The surface this binder covers belongs to an FHA domain protein from Actinomycetaceae, and it has two characters. One part is a largely hydrophobic patch of strands, rich in valine and proline. Beside it lies a cluster of loops that offer polar side chains and exposed backbone. Our binder is a minibinder of 81 residues. The structures and the effects on binding are all computational predictions, and none has been measured by experiment.

Here is the target: MPVVRLVFDDGVSRDLSGTLVVGRNPSVDPAHRGAELMPIADRQKSVSKTHAALTATPQGLLVEDLRSTNGTVVISADGNPVPVAPGFPIWATDGASVLFGGRRVKVVIR

And here is the starting binder: ESEYERLQREIRRLFRKRKRRFLEFLRSGGDEEYYGENGDDDDEPRPMPLALQRLLARMQYLQRRLRRLRRRRRRRRRRRR

This is the structural model for those sequences.
Amino acid sequence: MPVVRLVFDDGVSRDLSGTLVVGRNPSVDPAHRGAELMPIADRQKSVSKTHAALTATPQGLLVEDLRSTNGTVVISADGNPVPVAPGFPIWATDGASVLFGGRRVKVVIR
Amino acid sequence: ESEYERLQREIRRLFRKRKRRFLEFLRSGGDEEYYGENGDDDDEPRPMPLALQRLLARMQYLQRRLRRLRRRRRRRRRRRR
């Protein structure tokens, strides 16, 4: 069974089996009521309160922008940027990175 | 060069352009701290300049076009079988 691990740019890593909503001070998103809320430090004030939803699936990490002010971008493992438009989720596979505001998380799937 | 490849290249170009300016925007946060900008942590983040917002929107638009092109090619391949 694949394990999705998120490695944040501050060195924190965690495993993910469901949906994680990340932001500076996230609240429940109606489309993701069962999601875990993960506040992240945002010293540069570039991350929306409720910024993005990250969902672990057998196909990889599904990345959804929750109408953030400064956007969400997936950098594929081969280096191609894939902007995440609200309402149009993007898959991130092993070795990809997700950029949200000035913060970054690397996707590791084993 | 296909339309798909052209759109991908344009997205990469816009991303590089936005990335440089966005890093500058992030670094300028120190200067804005001196102006006493002390937005509540519960408020919206510092919005990037409108020029960068427009670059992001254009990238998002092009990505949606790429998605539609991929879906059309998959449907046509299924019909040909």

The binder's first helix lays Ile11, Arg12 and Phe15 on the strands, then reaches the target's loops with Arg18, Phe22 and Leu26. A binder loop, from Asp43 to Met48, runs along those same loops, and the third helix meets the target between Val82 and Pro89. We compare each variant with the template, meaning the best design so far, beginning with this one.

We start with G30E, and the modelled interaction gets stronger. Gly30, in the binder's first helix, has no steady contact with the target. Glutamate reaches the target's Gln44, lies against it and forms a hydrogen bond. A carboxylate is a good partner for a glutamine amide, which plausibly outweighs the contact lost between binder Phe22 and target Asn70. This variant becomes the template.

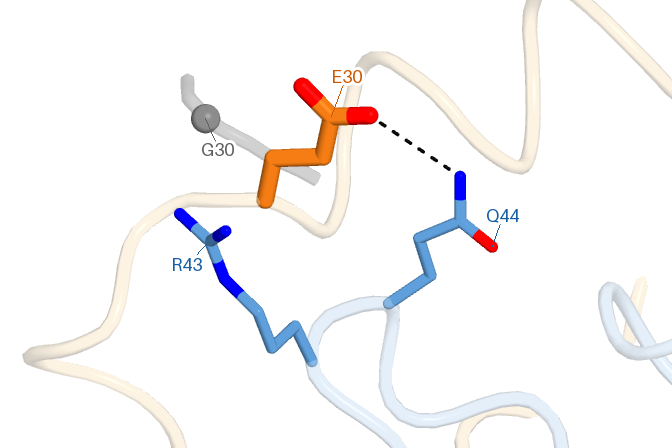
G30E near target Arg43 and Gln44, with the old binder laid onto the new pose; close-ups show old side chains in gray, new ones in orange and target residues in blue. These views use one predicted model apiece and draw its polar contacts as dashes; the discussion ignores those that don't recur across predictions.

With R46V, in the binder loop, computed binding goes down sharply. Valine keeps the backbone hydrogen bonds to target Lys45 and Asn70, but cannot replace the bond from arginine's side chain to the backbone of target Gln44. Binder Glu30 also loses Gln44, and binder Leu26 loses target Gly102, so the arginine may steady this whole corner.

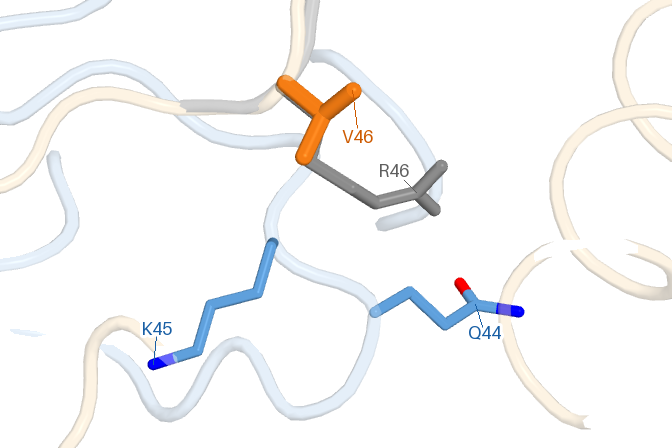
R46V beside target Gln44 and Lys45.

Next is E30Y, and the modelled interaction gets much weaker. Glutamate's hold on target Gln44 disappears, and tyrosine finds no lasting partner. The binder's Arg46 loses its bond to Gln44 as well. Tyrosine can form hydrogen bonds, but its bulky ring probably cannot place the hydroxyl where it is needed.

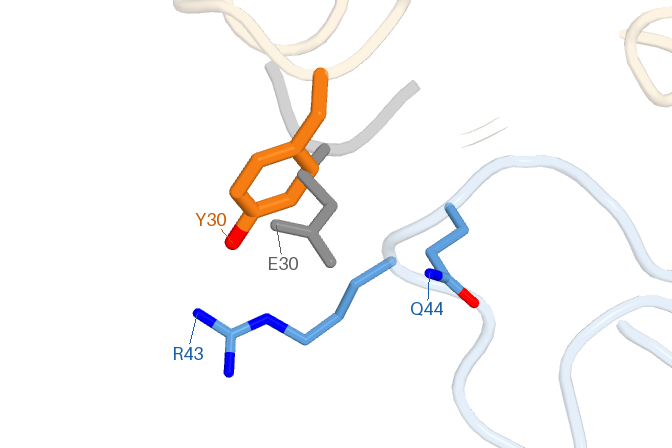
E30Y with target Arg43 and Gln44.

Now take R12S and L26Q together: computed binding falls a long way. In the template, Arg12 hydrogen-bonds to target Asn80 and rests on Pro81, while Leu26 sits against target Gln44 and Gly102. Serine only grazes Pro81, and glutamine hardly reaches either of leucine's partners. The first helix loosens at two separate places, and we cannot divide the blame.

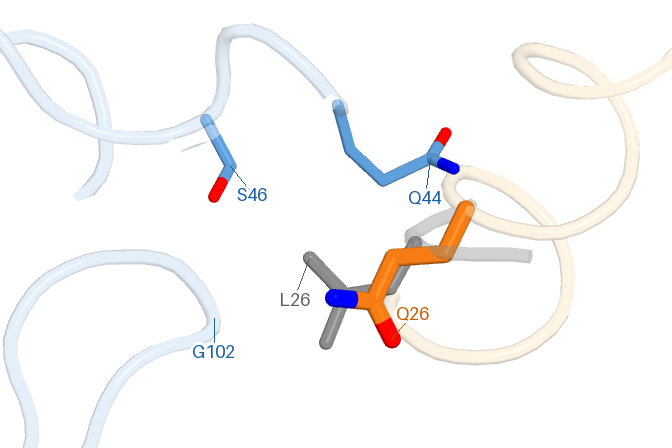
L26Q among target Gln44, Ser46 and Gly102.

Pairing F15I with F25H makes the modelled interaction far weaker. The template's Phe15 covers target Ile75, Pro81 and Leu99, whereas its Phe25 only brushes target Ser46 and Asn70. The variant cannot be placed reliably on the target, so we have no new contacts to read. Losing a broad ring from the hydrophobic patch is a plausible cause, though neither swap is isolated.

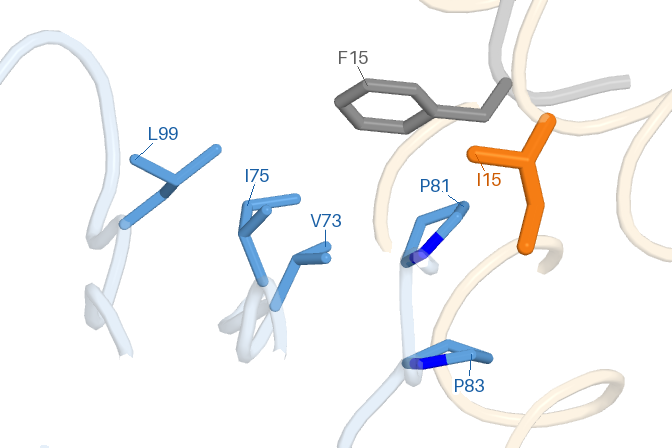
F15I, with the variant laid onto the earlier design's pose, near target Val73, Ile75, Pro81, Pro83 and Leu99.

For F25G with R64E, computed binding drops steeply, and again the binder's position is uncertain. Glycine removes the ring at position 25 and may destabilize the first helix. In the third helix, glutamate replaces an arginine that lies against target Phe88, shortening the side chain and reversing its charge. Either could be responsible.

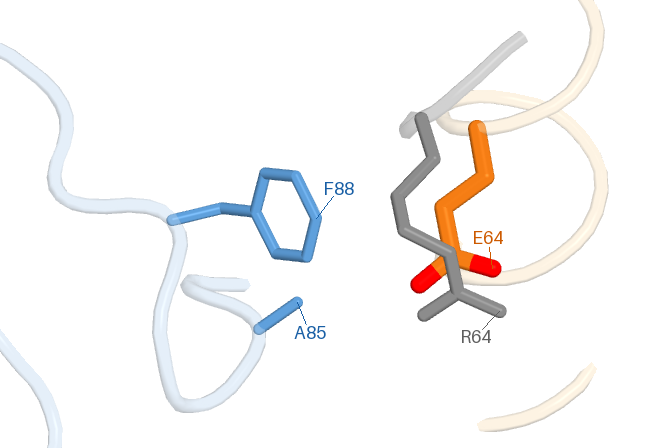
R64E near target Ala85 and Phe88.

The single swap L26F leaves the modelled interaction much weaker. Leucine touches both Gln44 and Gly102 of the target, and phenylalanine keeps only Gln44. Binder Glu30 comes away from Gln44, and binder Arg67 loses its bond to the backbone of target Pro89. Both leucine and phenylalanine are hydrophobic, so the likely problem is size or shape.

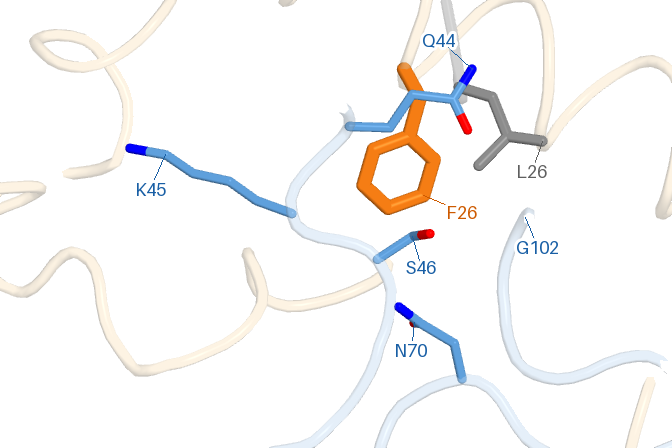
L26F with target Gln44, Lys45, Ser46, Asn70 and Gly102.

With I11Q, computed binding goes down. In the template, this first-helix isoleucine rests on target Pro81, while glutamine merely skims Pro81 and Pro83. Binder Gln60 gains a contact with Pro83, but binder Arg67 loses its bond to target Pro89. A polar amide is presumably a poorer match for these proline rings than a branched hydrocarbon.

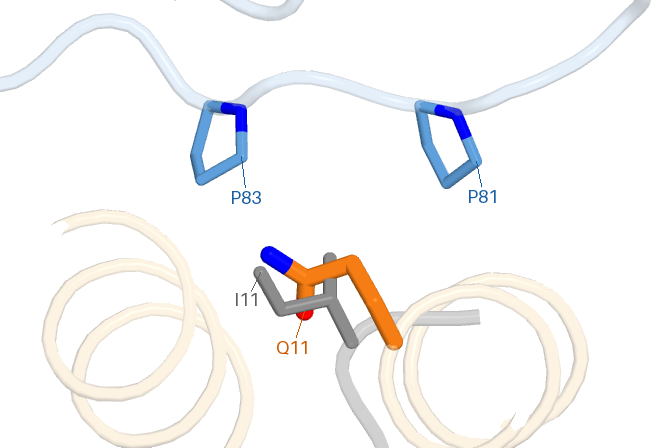
I11Q beside target Pro81 and Pro83.

Combine P45Q with R64M, and the modelled interaction gets weaker. Binder Pro45 nestles against target Ser46, Val47, Ser48 and Thr69. Glutamine adds hydrogen bonds to Ser48, Thr69 and the Ser46 backbone, and methionine keeps arginine's contact with target Phe88. However, the bonds from binder Arg46 to target Asn70 and from binder Arg67 to target Pro89 vanish. New hydrogen bonds may not repay the disturbance of existing ones.

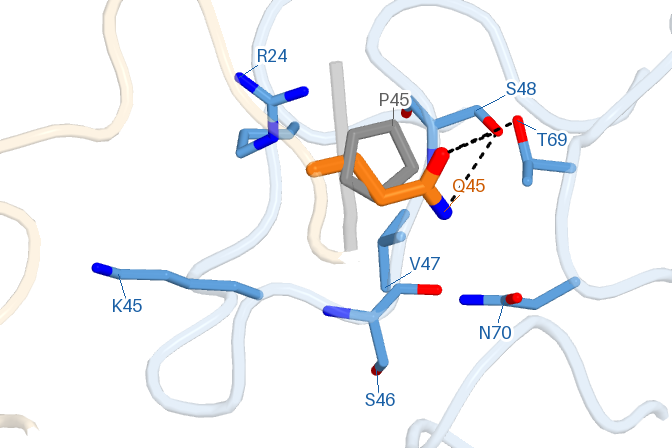
P45Q among target loop residues, including Ser46, Val47, Ser48 and Thr69.

Combine L26V with P45A, and computed binding goes up. Valine retains leucine's contacts with target Gln44 and Gly102, while alanine keeps target Ser46, Val47 and Thr69 and gives up Ser48. Elsewhere, binder Phe25 settles onto target Asn70, and the backbone of binder Asp42 bonds to target Lys49. Smaller side chains may let their neighbours sit closer, although neither swap can be credited alone. Both join Glu30 in the new template.

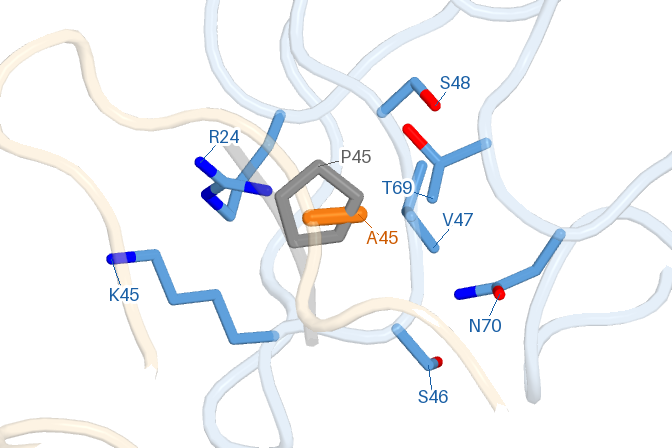
P45A among target loop residues, including Ser46, Val47, Ser48 and Thr69.

Against this template, G29T greatly weakens the modelled interaction. Gly29, in the first helix, is just within reach of target Arg43 and Gln44, and threonine makes no stable contact. Nearby, binder Phe25 loses target Asn70, Val26 loses target Gly102, and Glu30 loses its bond to target Gln44. A side chain here may shift the helix, even though binder Phe22 picks up contacts.

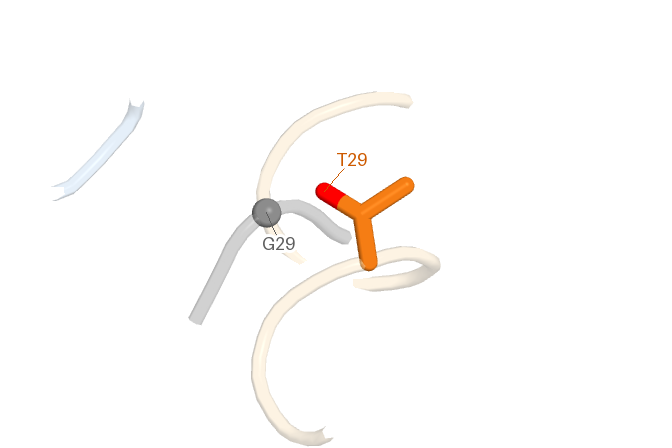
G29T, with the old binder laid onto the new pose and no target residue close enough to draw.

When F22Y and F25H come together, computed binding goes far down. The template's Phe22 lies on target Asn70 and Gly101, and its Phe25 also meets Asn70. Tyrosine touches target Gly102 instead, histidine has no steady partner, and binder Glu30 lets go of target Gln44. This suggests that the surface prefers nonpolar rings, without telling us which position matters more.

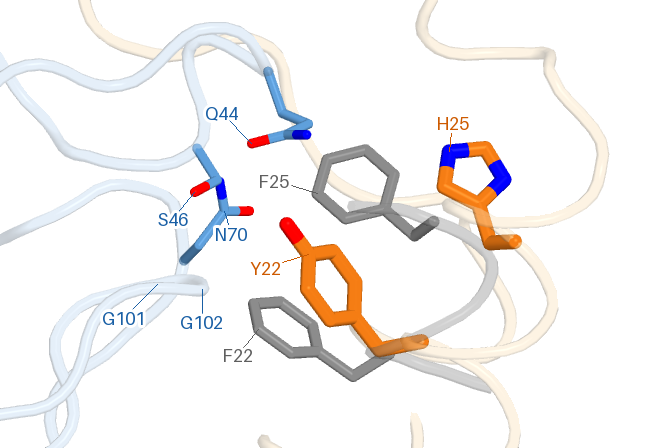
F22Y and F25H with target Gln44, Ser46, Asn70, Gly101 and Gly102.

Now V26Q, on its own: the modelled interaction becomes much weaker. Glutamine forms a hydrogen bond to target Gln44, but gives up valine's close fit against Gln44 and Gly102. The recently gained contacts of binder Phe25 and Asp42 go too. Together with the earlier swaps at position 26, this points to a need for a compact, aliphatic side chain.

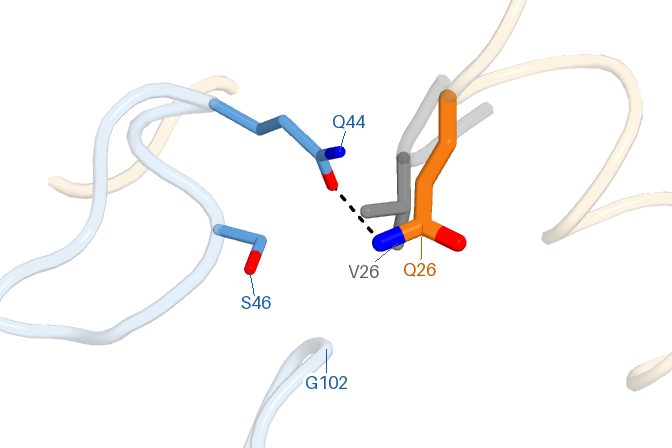
V26Q near target Gln44, Ser46 and Gly102.

R46V returns on the current template, and computed binding falls sharply. Valine holds on to target Lys45, but arginine's bond to the target's Gln44 backbone is lost, and this time so is the backbone bond to target Asn70. Binder Phe25, Val26 and Glu30 each lose a contact, again suggesting that Arg46 helps keep the first helix seated.

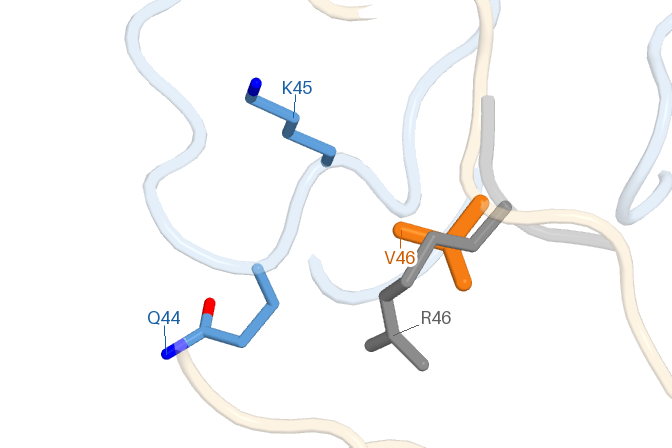
R46V next to target Gln44 and Lys45.

With D43G and L66R, computed binding stays about level. Binder position 43 bonds to target Arg24 through its backbone, which glycine can do too. In the third helix, Leu66 has no regular target contact, and arginine only brushes target Pro81 and Val82. A new contact between binder Gln8 and target Asn80 brings no evident benefit, and the template stands.

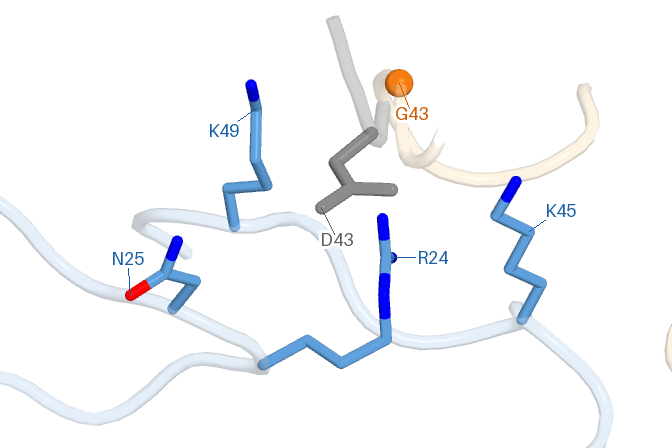
D43G with target Arg24, Asn25, Lys45 and Lys49.

D43G alone leaves the modelled interaction essentially unchanged. The backbone bond to target Arg24 survives, although binder Arg46 no longer rests against target Lys45. The aspartate side chain appears to contribute little, despite the positive charges nearby. The swap is not carried forward.

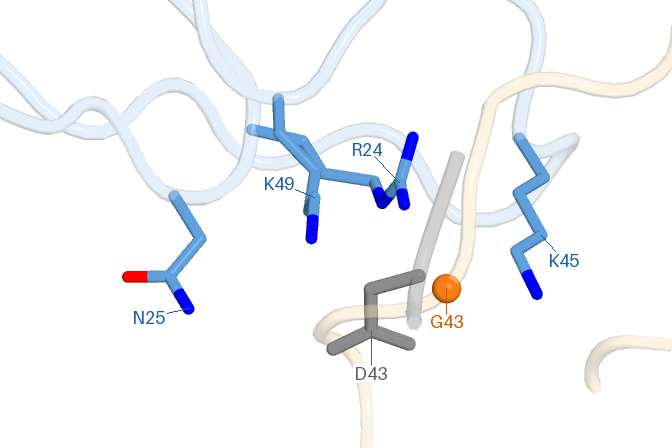
D43G beside target Arg24, Asn25, Lys45 and Lys49.

Put G29S together with D43G, and computed binding drops a long way. Serine loses glycine's light touch on target Arg43 and Gln44, and binder Gly43 now only skims target Arg24 and Lys49. Binder Phe22, Phe25 and Val26 all lose contacts, though Phe22 gains target Gly102. Since D43G alone is about neutral, suspicion falls on the serine, which agrees with the result for threonine.

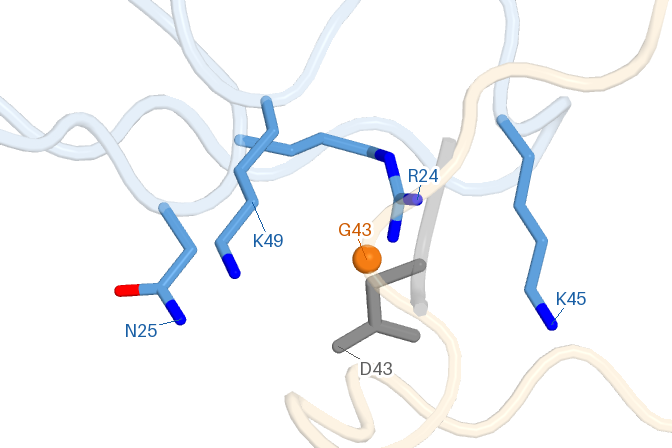
D43G near target Arg24, Asn25, Lys45 and Lys49.

In the third helix, M59L makes the modelled interaction far weaker. Methionine and leucine both lie against target Pro83, and nothing else is gained or lost. The contacts do not explain this result.

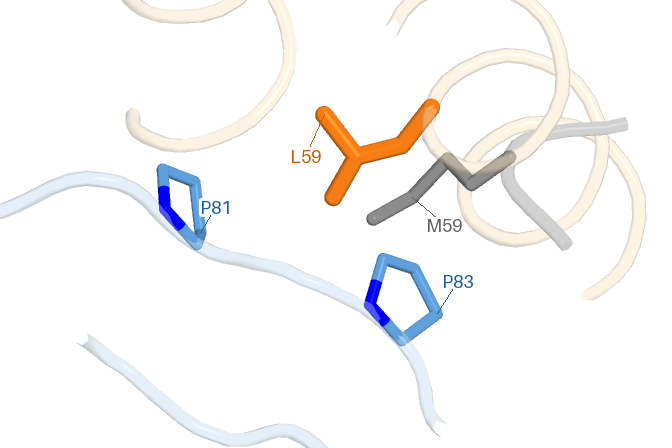
M59L beside target Pro81 and Pro83.

With F22L, computed binding goes down steeply. Phenylalanine spans target Asn70 and Gly101, whereas leucine scarcely reaches Gly101. Binder Phe25 and Val26 also lose target Asn70 and Gly102, respectively. Glycine leaves the target's backbone exposed, and a flat ring probably covers it better than a shorter, branched side chain.

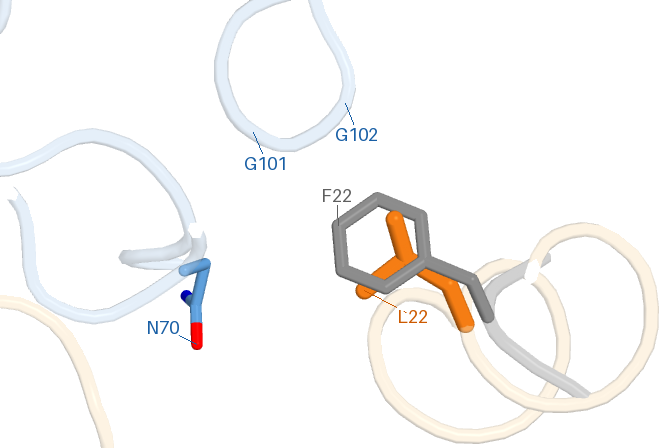
F22L with target Asn70, Gly101 and Gly102.

So the best design overall carries G30E, L26V and P45A. Its modelled interaction is stronger than that of the starting binder, and its interface is predicted with confidence.

Here is its sequence: ESEYERLQREIRRLFRKRKRRFLEFVRSGEDEEYYGENGDDDDEARPMPLALQRLLARMQYLQRRLRRLRRRRRRRRRRRR

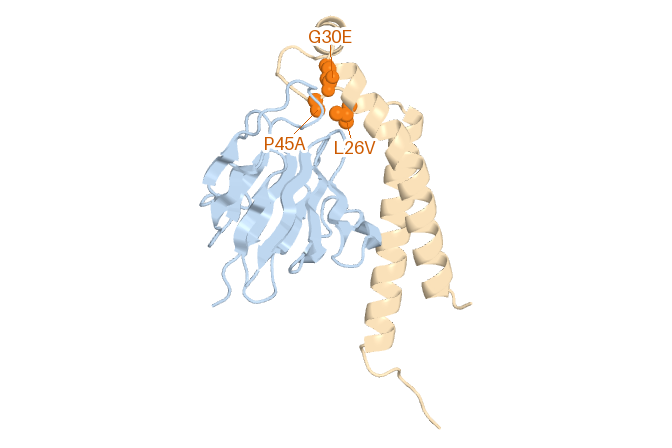
The whole final complex, with the target in pale blue, the binder in pale orange and side chains that differ from the start as orange spheres.

What, then, does this target want from a binder? Over the strands, the predictions favor hydrophobic cover: binder Ile11 on target Pro81, and binder Met59 on target Pro83, where even leucine does much worse. Binder Phe15 covers target Val73, Ile75, Pro81 and Leu99, Arg12 bonds to target Asn80, and Arg64 lies on target Phe88. Those three look worth keeping, though they are only ever changed alongside another position.

Where the first helix meets the target's loops, the predictions favor phenylalanine at binder position 22 and perhaps 25, a compact aliphatic residue at 26, glycine at 29, and glutamate at 30 to engage target Gln44. In the binder loop, they favor arginine at 46 to reach the backbone of that same glutamine. A small nonpolar residue seems to suit position 45, while 43 works through its backbone and tolerates glycine.

The things to avoid, by these predictions, are added bulk at 29, an aromatic ring at 26 or 30, and glutamine in place of a well-fitted hydrophobic side chain, even when it offers a new hydrogen bond.